The target is an amidohydrolase from Brachybacterium.

Target sequence: MTADRARKKRVRARMARTGESYTAALRHLRSAEGDDVPTTDTTPAPSLRLAVAQTTLRTDPADAAAIRAGAREVLALMREARARGADLLQLPEATLCFPDKRLLSRSREEITDADWSRLAWDELDRAVAAIRSGARELSLRTVLGVQTRAAEAPRPRSSLLVIGPDGAIEAQYDERRLSRTKEAHLYERGHAQVTIDVGGIRLGLASGLEVLFGDVFLGYEDAGADAVLVSCQAPADADASYGLVISALAMARQHGLSIGWSASTASAAHAPSGVIGPDGRWAATCPEQERPAVVVHEIGARPEGGPRAWRRAMVAAD

Starting binder: MEEIRKRYEFLKKLFFFLFYPLNEDEELEKFKDLPEEEKEKIAKEYMMLDYYLFNGGKFFFFFF

The two are predicted to dock like this:
């Protein structure tokens, strides 16, 4: 077998593992070529095969057919993720509907306090039920972005639901660091960080603009997280998306955390969804395309020692 | 418990047939002509039973 055939075989194997294009898989293999060293350690370290979805952006809160189409899309991505051996699927913030705030306002010209009766709640509830059933059938833990209501509260929360492989809701994270518009007009804030343990890997949950907040990631580092799932809806604008992405890379590097970055196809040209490694580099990315996609990447425990451990020791000595 | 699970399995088939169809089902075709209000009642019952069976029963009493 020639060296060229062997490399093509490795690229195709990576494509099958990750869901990446040939070009992306080749680029990532070339970046990693100096890191392959055989190990003699026979004790398996914990790991998690994380699937990260890039979904269609849907913004009309009254469009029940669009919400239903989003649920079908999620179910298809869940089947694809499971077929690739994923242990967990991460979906974007407000996966089924990221409402255009003007369509929730009493005025099309000014943002006002949201009228949440304009969201097709019956369809959203049915969609969540369908996805919970899919998680059970596939035995696939799924993190779903969705609005949640409390009977006594005037506003919903922007939540990440952790749906277990038995279809039960295992945890709920509510976005804590809201944008000015979200806090003024749209949502109630959450108050607690949330971690989940999956296969010996501890995952923190974060949503929306929380990628910009270092205290969120410091809190998860202190809680023993190995990775943080950041479910967002990045803007299509190149400059704004770049700012969010560079923040995610920096948070991964500074804290030694893997980051799952899940967003829509609307921002894929500038902020593709994927997995960022603890070295602050993309380990896997969804293709730059308008069609929905999922990539799968294995994440491990947070690295011990090294520059991060040294920085933490210096802070603790103060 | 067996009767609840049998009702659940029927409602699950019907819920997906009506709202998220993947397959044709000759025995369920008669339900396509139901008024939307009746389809909504079916969906609500399915969701309540699903929550009861797979969330430890806690929320069954909070639905109604």
């Amino acid at each position: 077998m020639t060296a060229d055939r062997a490399r093509k075989k490795r690229v195709r194997a990576r494509m099958a593992r990750t869901g990446e294009s040939y070009t992306a898989a080749l680029r990532h293999l070339r970046s990693a070529e100096g890191d392959d060293v055989p190990t003699t350690d026979t004790t398996p370290a914990p790991s998690l095969r994380l699937a990260v979805a890039q979904t269609t952006l849907r913004t009309d809160p009254a469009d029940a057919a669009a919400i239903r189409a989003g649920a079908r899309e999620v179910l298809a991505l869940m089947r694809e993720a499971r077929a690739r051996g994923a242990d967990l699927l991460q979906l974007p913030e407000a996966t089924l509907c990221f409402p255009d705030k003007r369509l929730l306002s009493r005025s099309r010209e000014e943002i006002t306090d949201a009228d949440w009766s304009r969201l097709a709640w019956d369809e959203l509830d049915r969609a969540v039920a369908a996805i919970r059933s899919g998680a059970r059938e596939l035995s696939l833990r799924t993190v779903l972005g969705v609005q949640t209501r409390a009977a006594e509260a005037p506003r919903p929360r922007s939540s990440l639901l952790v749906i277990g492989p038995d279809g039960a809701i295992e945890a709920q994270y509510d976005e804590r660091r809201l944008s000015r518009t979200k806090e003024a007009h749209l949502y109630e804030r959450g108050h607690a960080q949330v971690t989940i343990d999956v296969g010996g890997i501890r995952l923190g949950l974060a949503s929306g603009l929380e990628v910009l907040f270092g205290d969120v990631f410091l809190g998860y580092e202190d809680a023993g997280a190995d990775a943080v799932l950041v479910s967002c809806q990045a803007p299509a604008d190149a400059d704004a998306s770049y700012g969010l992405v560079i923040s995610a890379l920096a948070m991964a590097r500074q804290h030694g955390l893997s980051i799952g970055w899940s967003a829509s196809t609307a921002s894929a040209a500038h902020a593709p969804s994927g997995v960022i490694g603890p070295d602050g580099r993309w380990a896997a990315t969804c293709p730059e395309q308008e069609r929905p996609a999922v990539v799968v990447h294995e994440i491990g425990a947070r690295p011990e020692g090294g520059p991060r451990a040294w920085r933490r020791a210096m802070v603790a000595a103060d | 418990m067996e009767e609840i699970r049998k009702r659940y399995e029927f409602l699950k088939k019907l819920f997906f047939f009506l709202f998220y169809p993947l397959n044709e089902d000759e025995e369920l075709e008669k339900f396509k002509d139901l008024p939307e209000e009746e389809k909504e009642k079916i969906a609500k019952e399915y969701m309540m039973l699903d929550y009861y069976l797979f969330n430890g029963g806690k929320f069954f009493f909070f639905f109604f």

All structures, and the effect of every change, are inferred from computational predictions rather than measured.

## Step 1: Two helix 1 phenylalanines

Binder F16 rests against target A130 and S133, and binder F19 against target R126. Is complex formation favoured or disfavoured by F16→T + F19→E?

Strongly disfavoured, in the prediction, which finds no reliable bound arrangement. Trading two rings for a small polar group and an acid probably removes needed packing. The starting design remains the baseline.

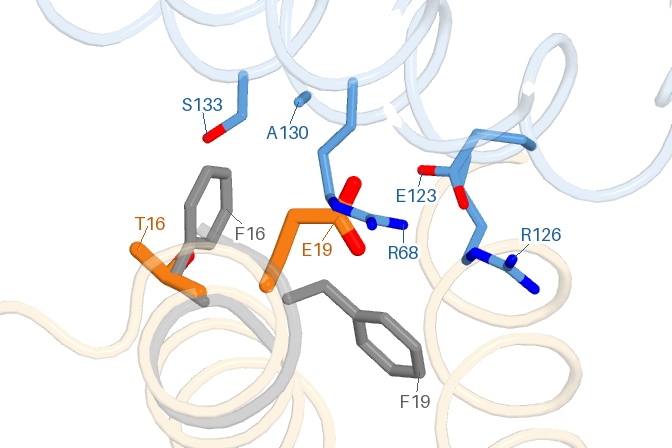
F16→T + F19→E overlaid on the earlier pose near target R126, A130 and S133, with old side chains gray, new ones orange and target residues blue. Each close-up shows one of several predicted models, with close polar atoms joined by dashes; the text goes by what most predictions agree on, which may be fewer bonds.

## Step 2: Helices 1 and 3

Binder K12 pairs with target E137, close to the like-charged R136. Binder F15 and F16 together cover target R126, A130 and S133, while binder F54, in helix 3, lies against target R136. Does K12→F + F15→H + F16→H + F54→Y favour or disfavour binding?

It is predicted to disfavour binding heavily, leaving the binder's placement uncertain. Losing a salt bridge and making hydrophobic rings more polar could both contribute. The baseline stays.

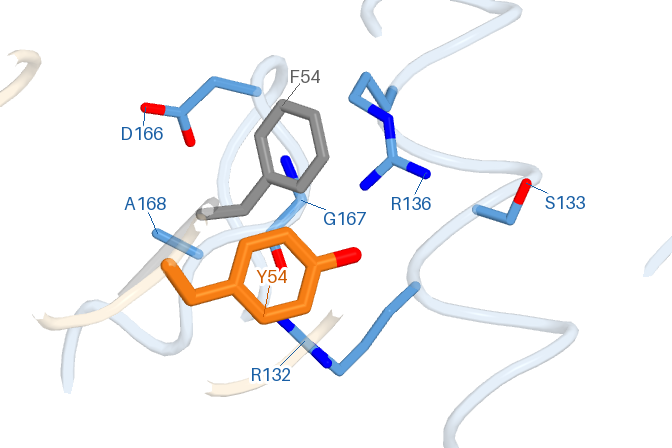
F54→Y overlaid on the earlier pose near target R132, S133 and R136.

## Step 3: Loops and helix 2

Binder loop residues P21, L22 and F59, and K30 in helix 2, make no consistent target contact. If we make P21→D + L22→M + K30→E + F59→Y, do we lose affinity?

No, predicted affinity rises, and all four changes enter the baseline. None of the new residues holds a target contact, and binder N55 loses its hydrogen bond to target R132, so the contacts do not explain the gain.

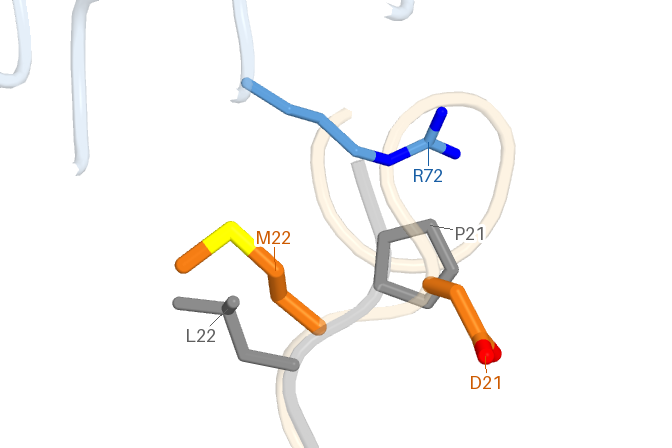
P21→D + L22→M, shown with target R72.

## Step 4: Three aromatics and a methionine

Binder Y8 hydrogen-bonds to target R136, and binder F16 meets target A130 and S133. In binder helix 3, Y46 grazes target A129 and S133, and M47 nestles against target D125, R126 and A129. Would Y8→F + F16→M + Y46→F + M47→G be expected to raise or lower binding?

Lower it, most likely by a lot; no dependable complex emerges. Glycine removes a packing side chain and may loosen the helix, and F8 lacks the bonding hydroxyl, but no single change can be blamed. None is kept.

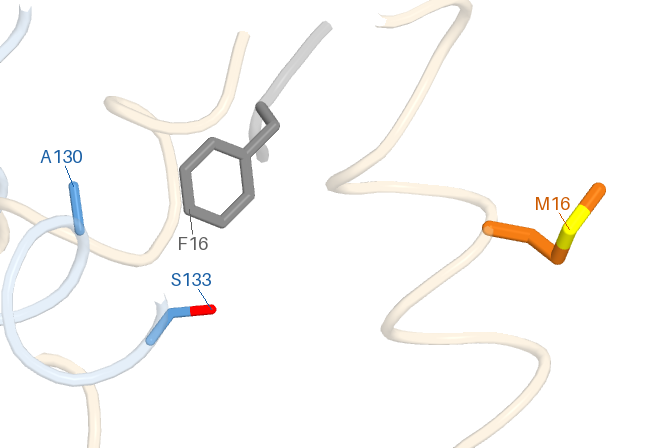
F16→M overlaid on the earlier pose beside target A130 and S133.

## Step 5: Position 54

Binder F54 lies against target R136. Is complex formation favoured or disfavoured by F54→V?

Disfavoured, as modelled, so F54 stays. The valine touches target G167 and A168 instead of R136. A broad aromatic face probably suits the long arginine side chain better than a short, branched group does.

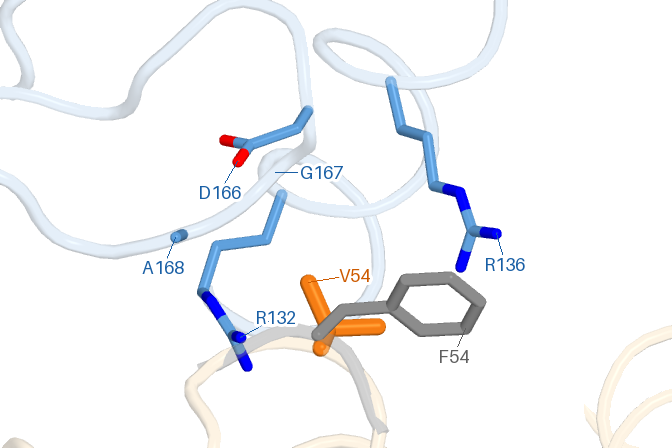
F54→V among target R136, G167 and A168.

## Step 6: Positions 17 and 47

Binder F17, in helix 1, has no lasting target contact, whereas binder M47 touches target D125, R126 and A129. Does F17→A + M47→H favour or disfavour binding?

It sharply disfavours predicted binding, with no trustworthy placement, and is dropped. Histidine may fit poorly where flexible, nonpolar methionine sat, or F17 may support the binder's own fold.

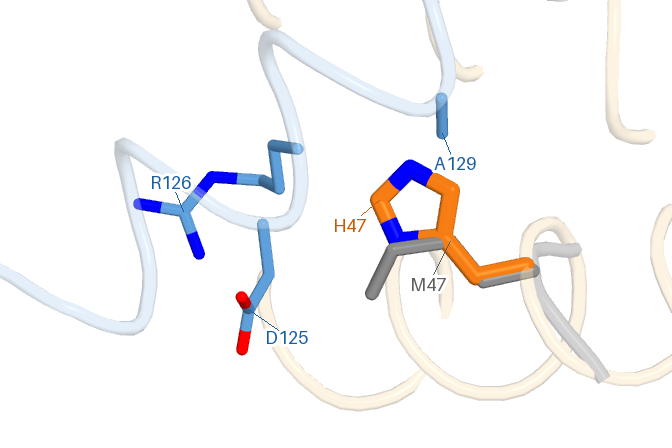
M47→H overlaid on the earlier pose beside target D125, R126 and A129.

## Step 7: Four interface positions

Binder F16 contacts target A130 and S133, and binder F19 and F54 lean on target R126 and R136 respectively. Binder D50, in helix 3, forms salt bridges with target R132 and R136. If we make F16→W + F19→Y + D50→E + F54→I, do we lose affinity?

Yes, predicted affinity falls steeply, and no convincing complex forms. Each change roughly preserves chemical class, which suggests that size and shape matter at one or more of these sites. The baseline holds.

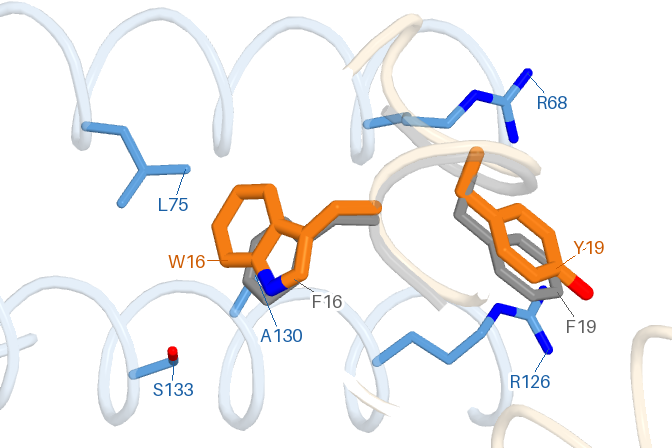
F16→W + F19→Y overlaid on the earlier pose near target R126, A130 and S133.

## Step 8: Two loop positions

Binder E24 has no regular target partner, while binder F60, in the tail, touches target L161 and I169. Relative to the baseline, would E24→S + F60→P be expected to raise or lower binding?

Raise it, most likely, and both changes are carried forward. The proline keeps contact with target I169 but not L161. It might help by stiffening the tail, though the serine could equally be responsible.

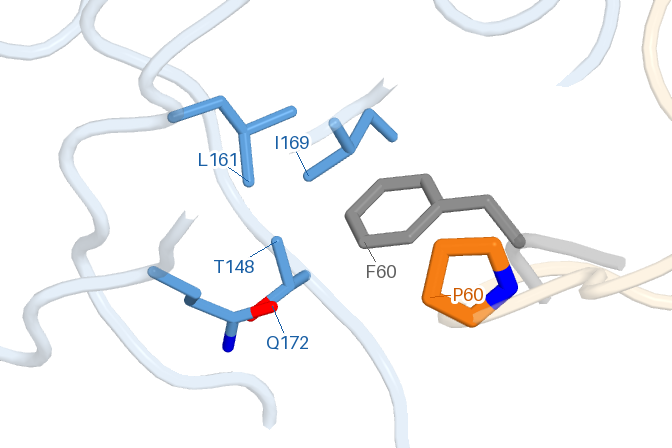
F60→P with target L161 and I169.

## Step 9: Helix 3 and the tail

Binder M47 meets target D125, R126 and A129, and binder D50 pairs with target R132. Binder F54 and F62 rest on target R136 and D125 respectively. Is complex formation favoured or disfavoured by M47→Y + D50→W + F54→R + F62→W?

Greatly disfavoured in the prediction, which cannot place the binder reliably. Added bulk, a lost salt bridge and a positive charge facing target R136 are all plausible causes. The changes are discarded.

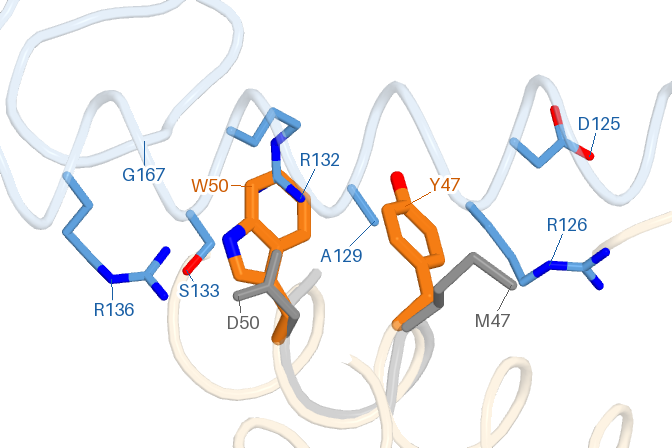
M47→Y + D50→W overlaid on the earlier pose near target R126, A129 and R132.

## Step 10: Around target R126

Binder F19 and M47 both touch target R126, with the methionine also reaching target D125 and A129. Does F19→H + M47→F favour or disfavour binding?

It severely disfavours computed binding, and the bound geometry is unresolved. A more polar ring at 19 and a rigid one at 47 may disturb packing around the arginine. Neither is retained.

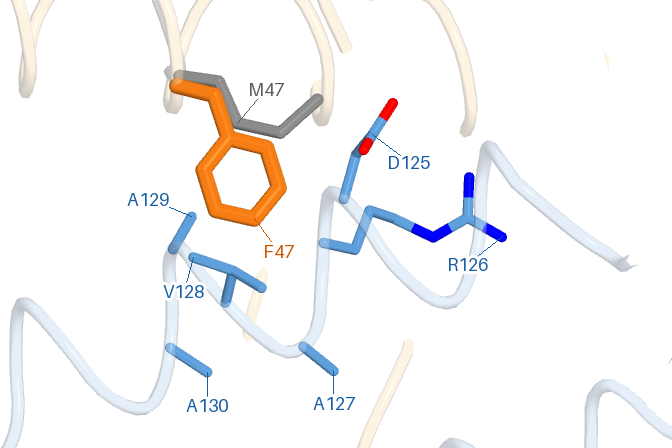
M47→F overlaid on the earlier pose beside target D125, R126 and A129.

## Step 11: Positions 54 and 61

Binder F54 covers target R136, and F61 in the binder's tail touches target V128, T148 and L161. If we make F54→M + F61→W, do we lose affinity?

Yes, modelled affinity drops a long way, so the baseline stands. The methionine still contacts target R136, but the tryptophan sits against target R149 instead. The cost may come from the displaced tail, the missing ring at 54, or both.

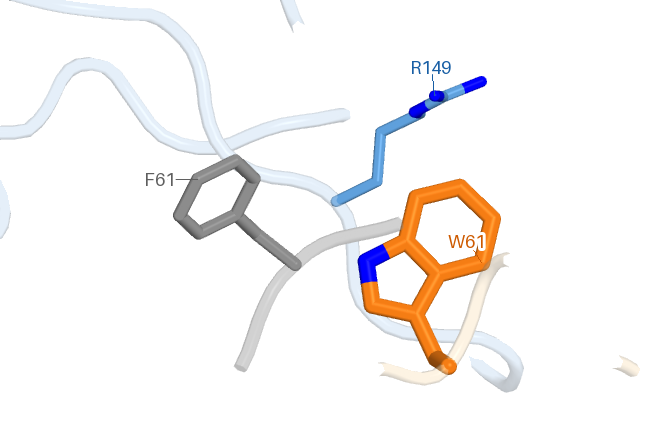
F61→W beside target R149, with the old binder overlaid on the new pose.

## Step 12: Helix 3 and the following loop

In binder helix 3, E40 sits near the like-charged target D122, and Y51 rests on target R132. Binder N55 hydrogen-bonds to the backbone of target I169, a residue that binder P60 also touches. Would E40→D + Y51→F + N55→Q + P60→Q be expected to raise or lower binding?

Neither; it would likely stay about the same, and the baseline is unchanged. Binder D40 remains near target D122 but adds a salt bridge to target R126. Binder Q55 keeps the hydrogen bond and packs against target A168 and I169, and binder F61 picks up target Q172. Binder F51 and Q60 hold no steady contacts, so gains and losses may cancel.

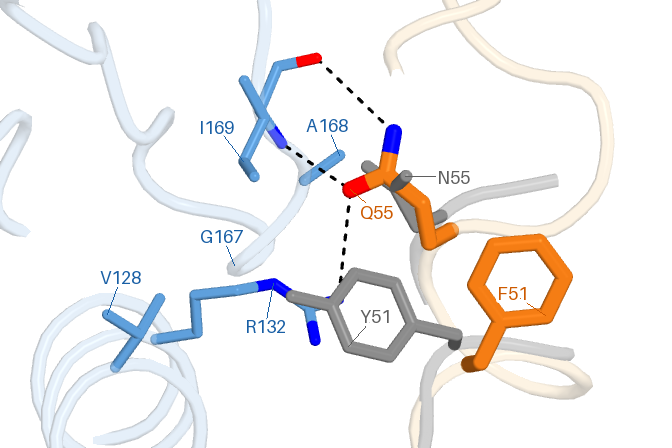
Y51→F + N55→Q with target R132, A168 and I169.

## Step 13: Position 40

Binder E40 still lies close to target D122. Is complex formation favoured or disfavoured by E40→S?

Favoured, according to the prediction, and S40 joins the baseline. The serine only brushes target R126, so the benefit probably comes from relieving repulsion between two acids.

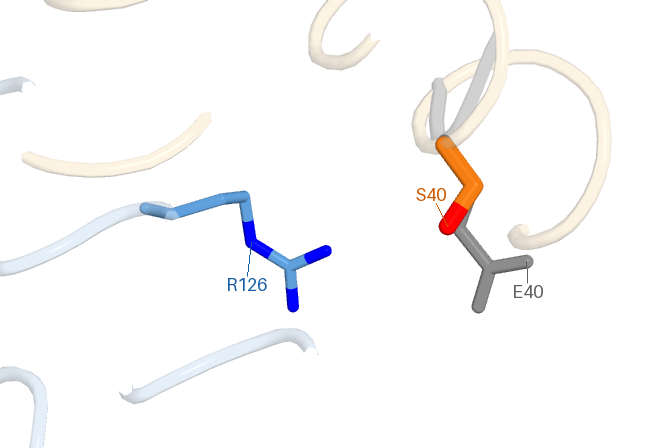
E40→S beside target R126.

## Step 14: Position 8

Binder Y8, in helix 1, hydrogen-bonds to target R136. Does Y8→D favour or disfavour binding?

It is predicted to disfavour binding strongly, with no credible docked arrangement, so Y8 stays. An acid might seem a natural partner for arginine, but aspartate is probably too short to reach as tyrosine does.

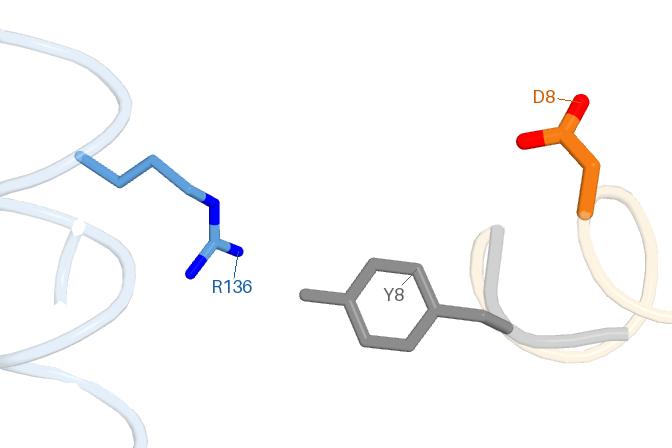
Y8→D overlaid on the earlier pose beside target R136.

## Step 15: Positions 16 and 51

Binder F16 sits on target A130 and S133, and binder Y51 on target R132. If we make F16→Y + Y51→H, do we lose affinity?

Yes, expected affinity falls sharply, and the pair is rejected. Binder Y16 keeps the old contacts, adds target L75 and hydrogen-bonds to the backbone of target A130. Binder M22 gains target R72 and L75, and binder K12 is no longer near target R136. However, binder H51 loses target R132, binder N55 its bond to target I169, and binder F61 its contact with target A150. These losses may outweigh the gains, though neither change is tested alone.

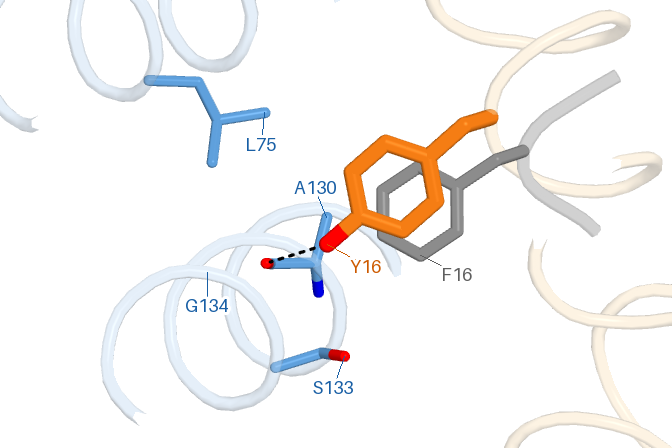
F16→Y with target L75, A130 and S133.

## What the target wants

The best design comes from step 13 and carries P21→D + L22→M + E24→S + K30→E + E40→S + F59→Y + F60→P. It is predicted to bind far better than the start, with a confidently modelled interface.

Final binder: MEEIRKRYEFLKKLFFFLFYDMNSDEELEEFKDLPEEEKSKIAKEYMMLDYYLFNGGKYPFFFF

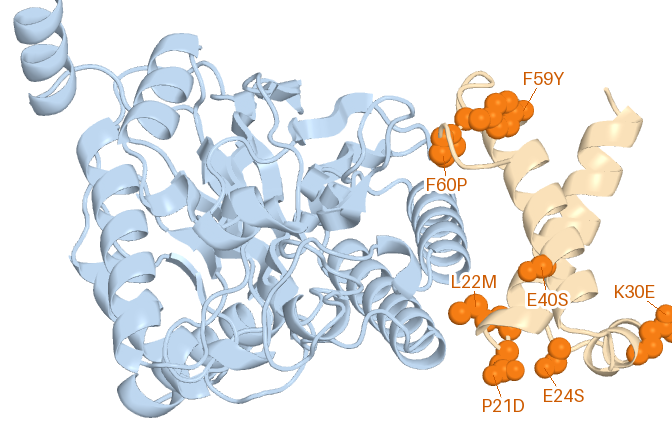
The whole final complex, with the target pale blue, the binder pale orange and side chains that differ from the start as orange spheres.

The predictions favour keeping the aromatic face of binder helix 1: F15, F16 and F19 over target R126, A130 and S133, alongside Y20 against target R68, A71 and R72. Binder Y8 supplies a long-reaching hydrogen bond to target R136, and binder K12 a positive partner for target E137.

In binder helix 3, they favour flexible, nonpolar M47 against target R126 and A129, with acidic D50 and aromatic Y51 and F54 engaging target R132 and R136. Beyond it, binder N55 bonds to the backbone of target I169, and binder F61 and F62 cover target R149 to A151. Only positions 8, 40 and 54 are tested singly, so the other preferences are less certain.

The predicted gains come from the periphery, including a small neutral residue at binder position 40 in place of an acid near target D122. The predictions argue against shortening binder Y8 or F54, and against replacing binder F16, F19 or M47: every combination that alters one of those three fares far worse, even when the replacement is chemically similar.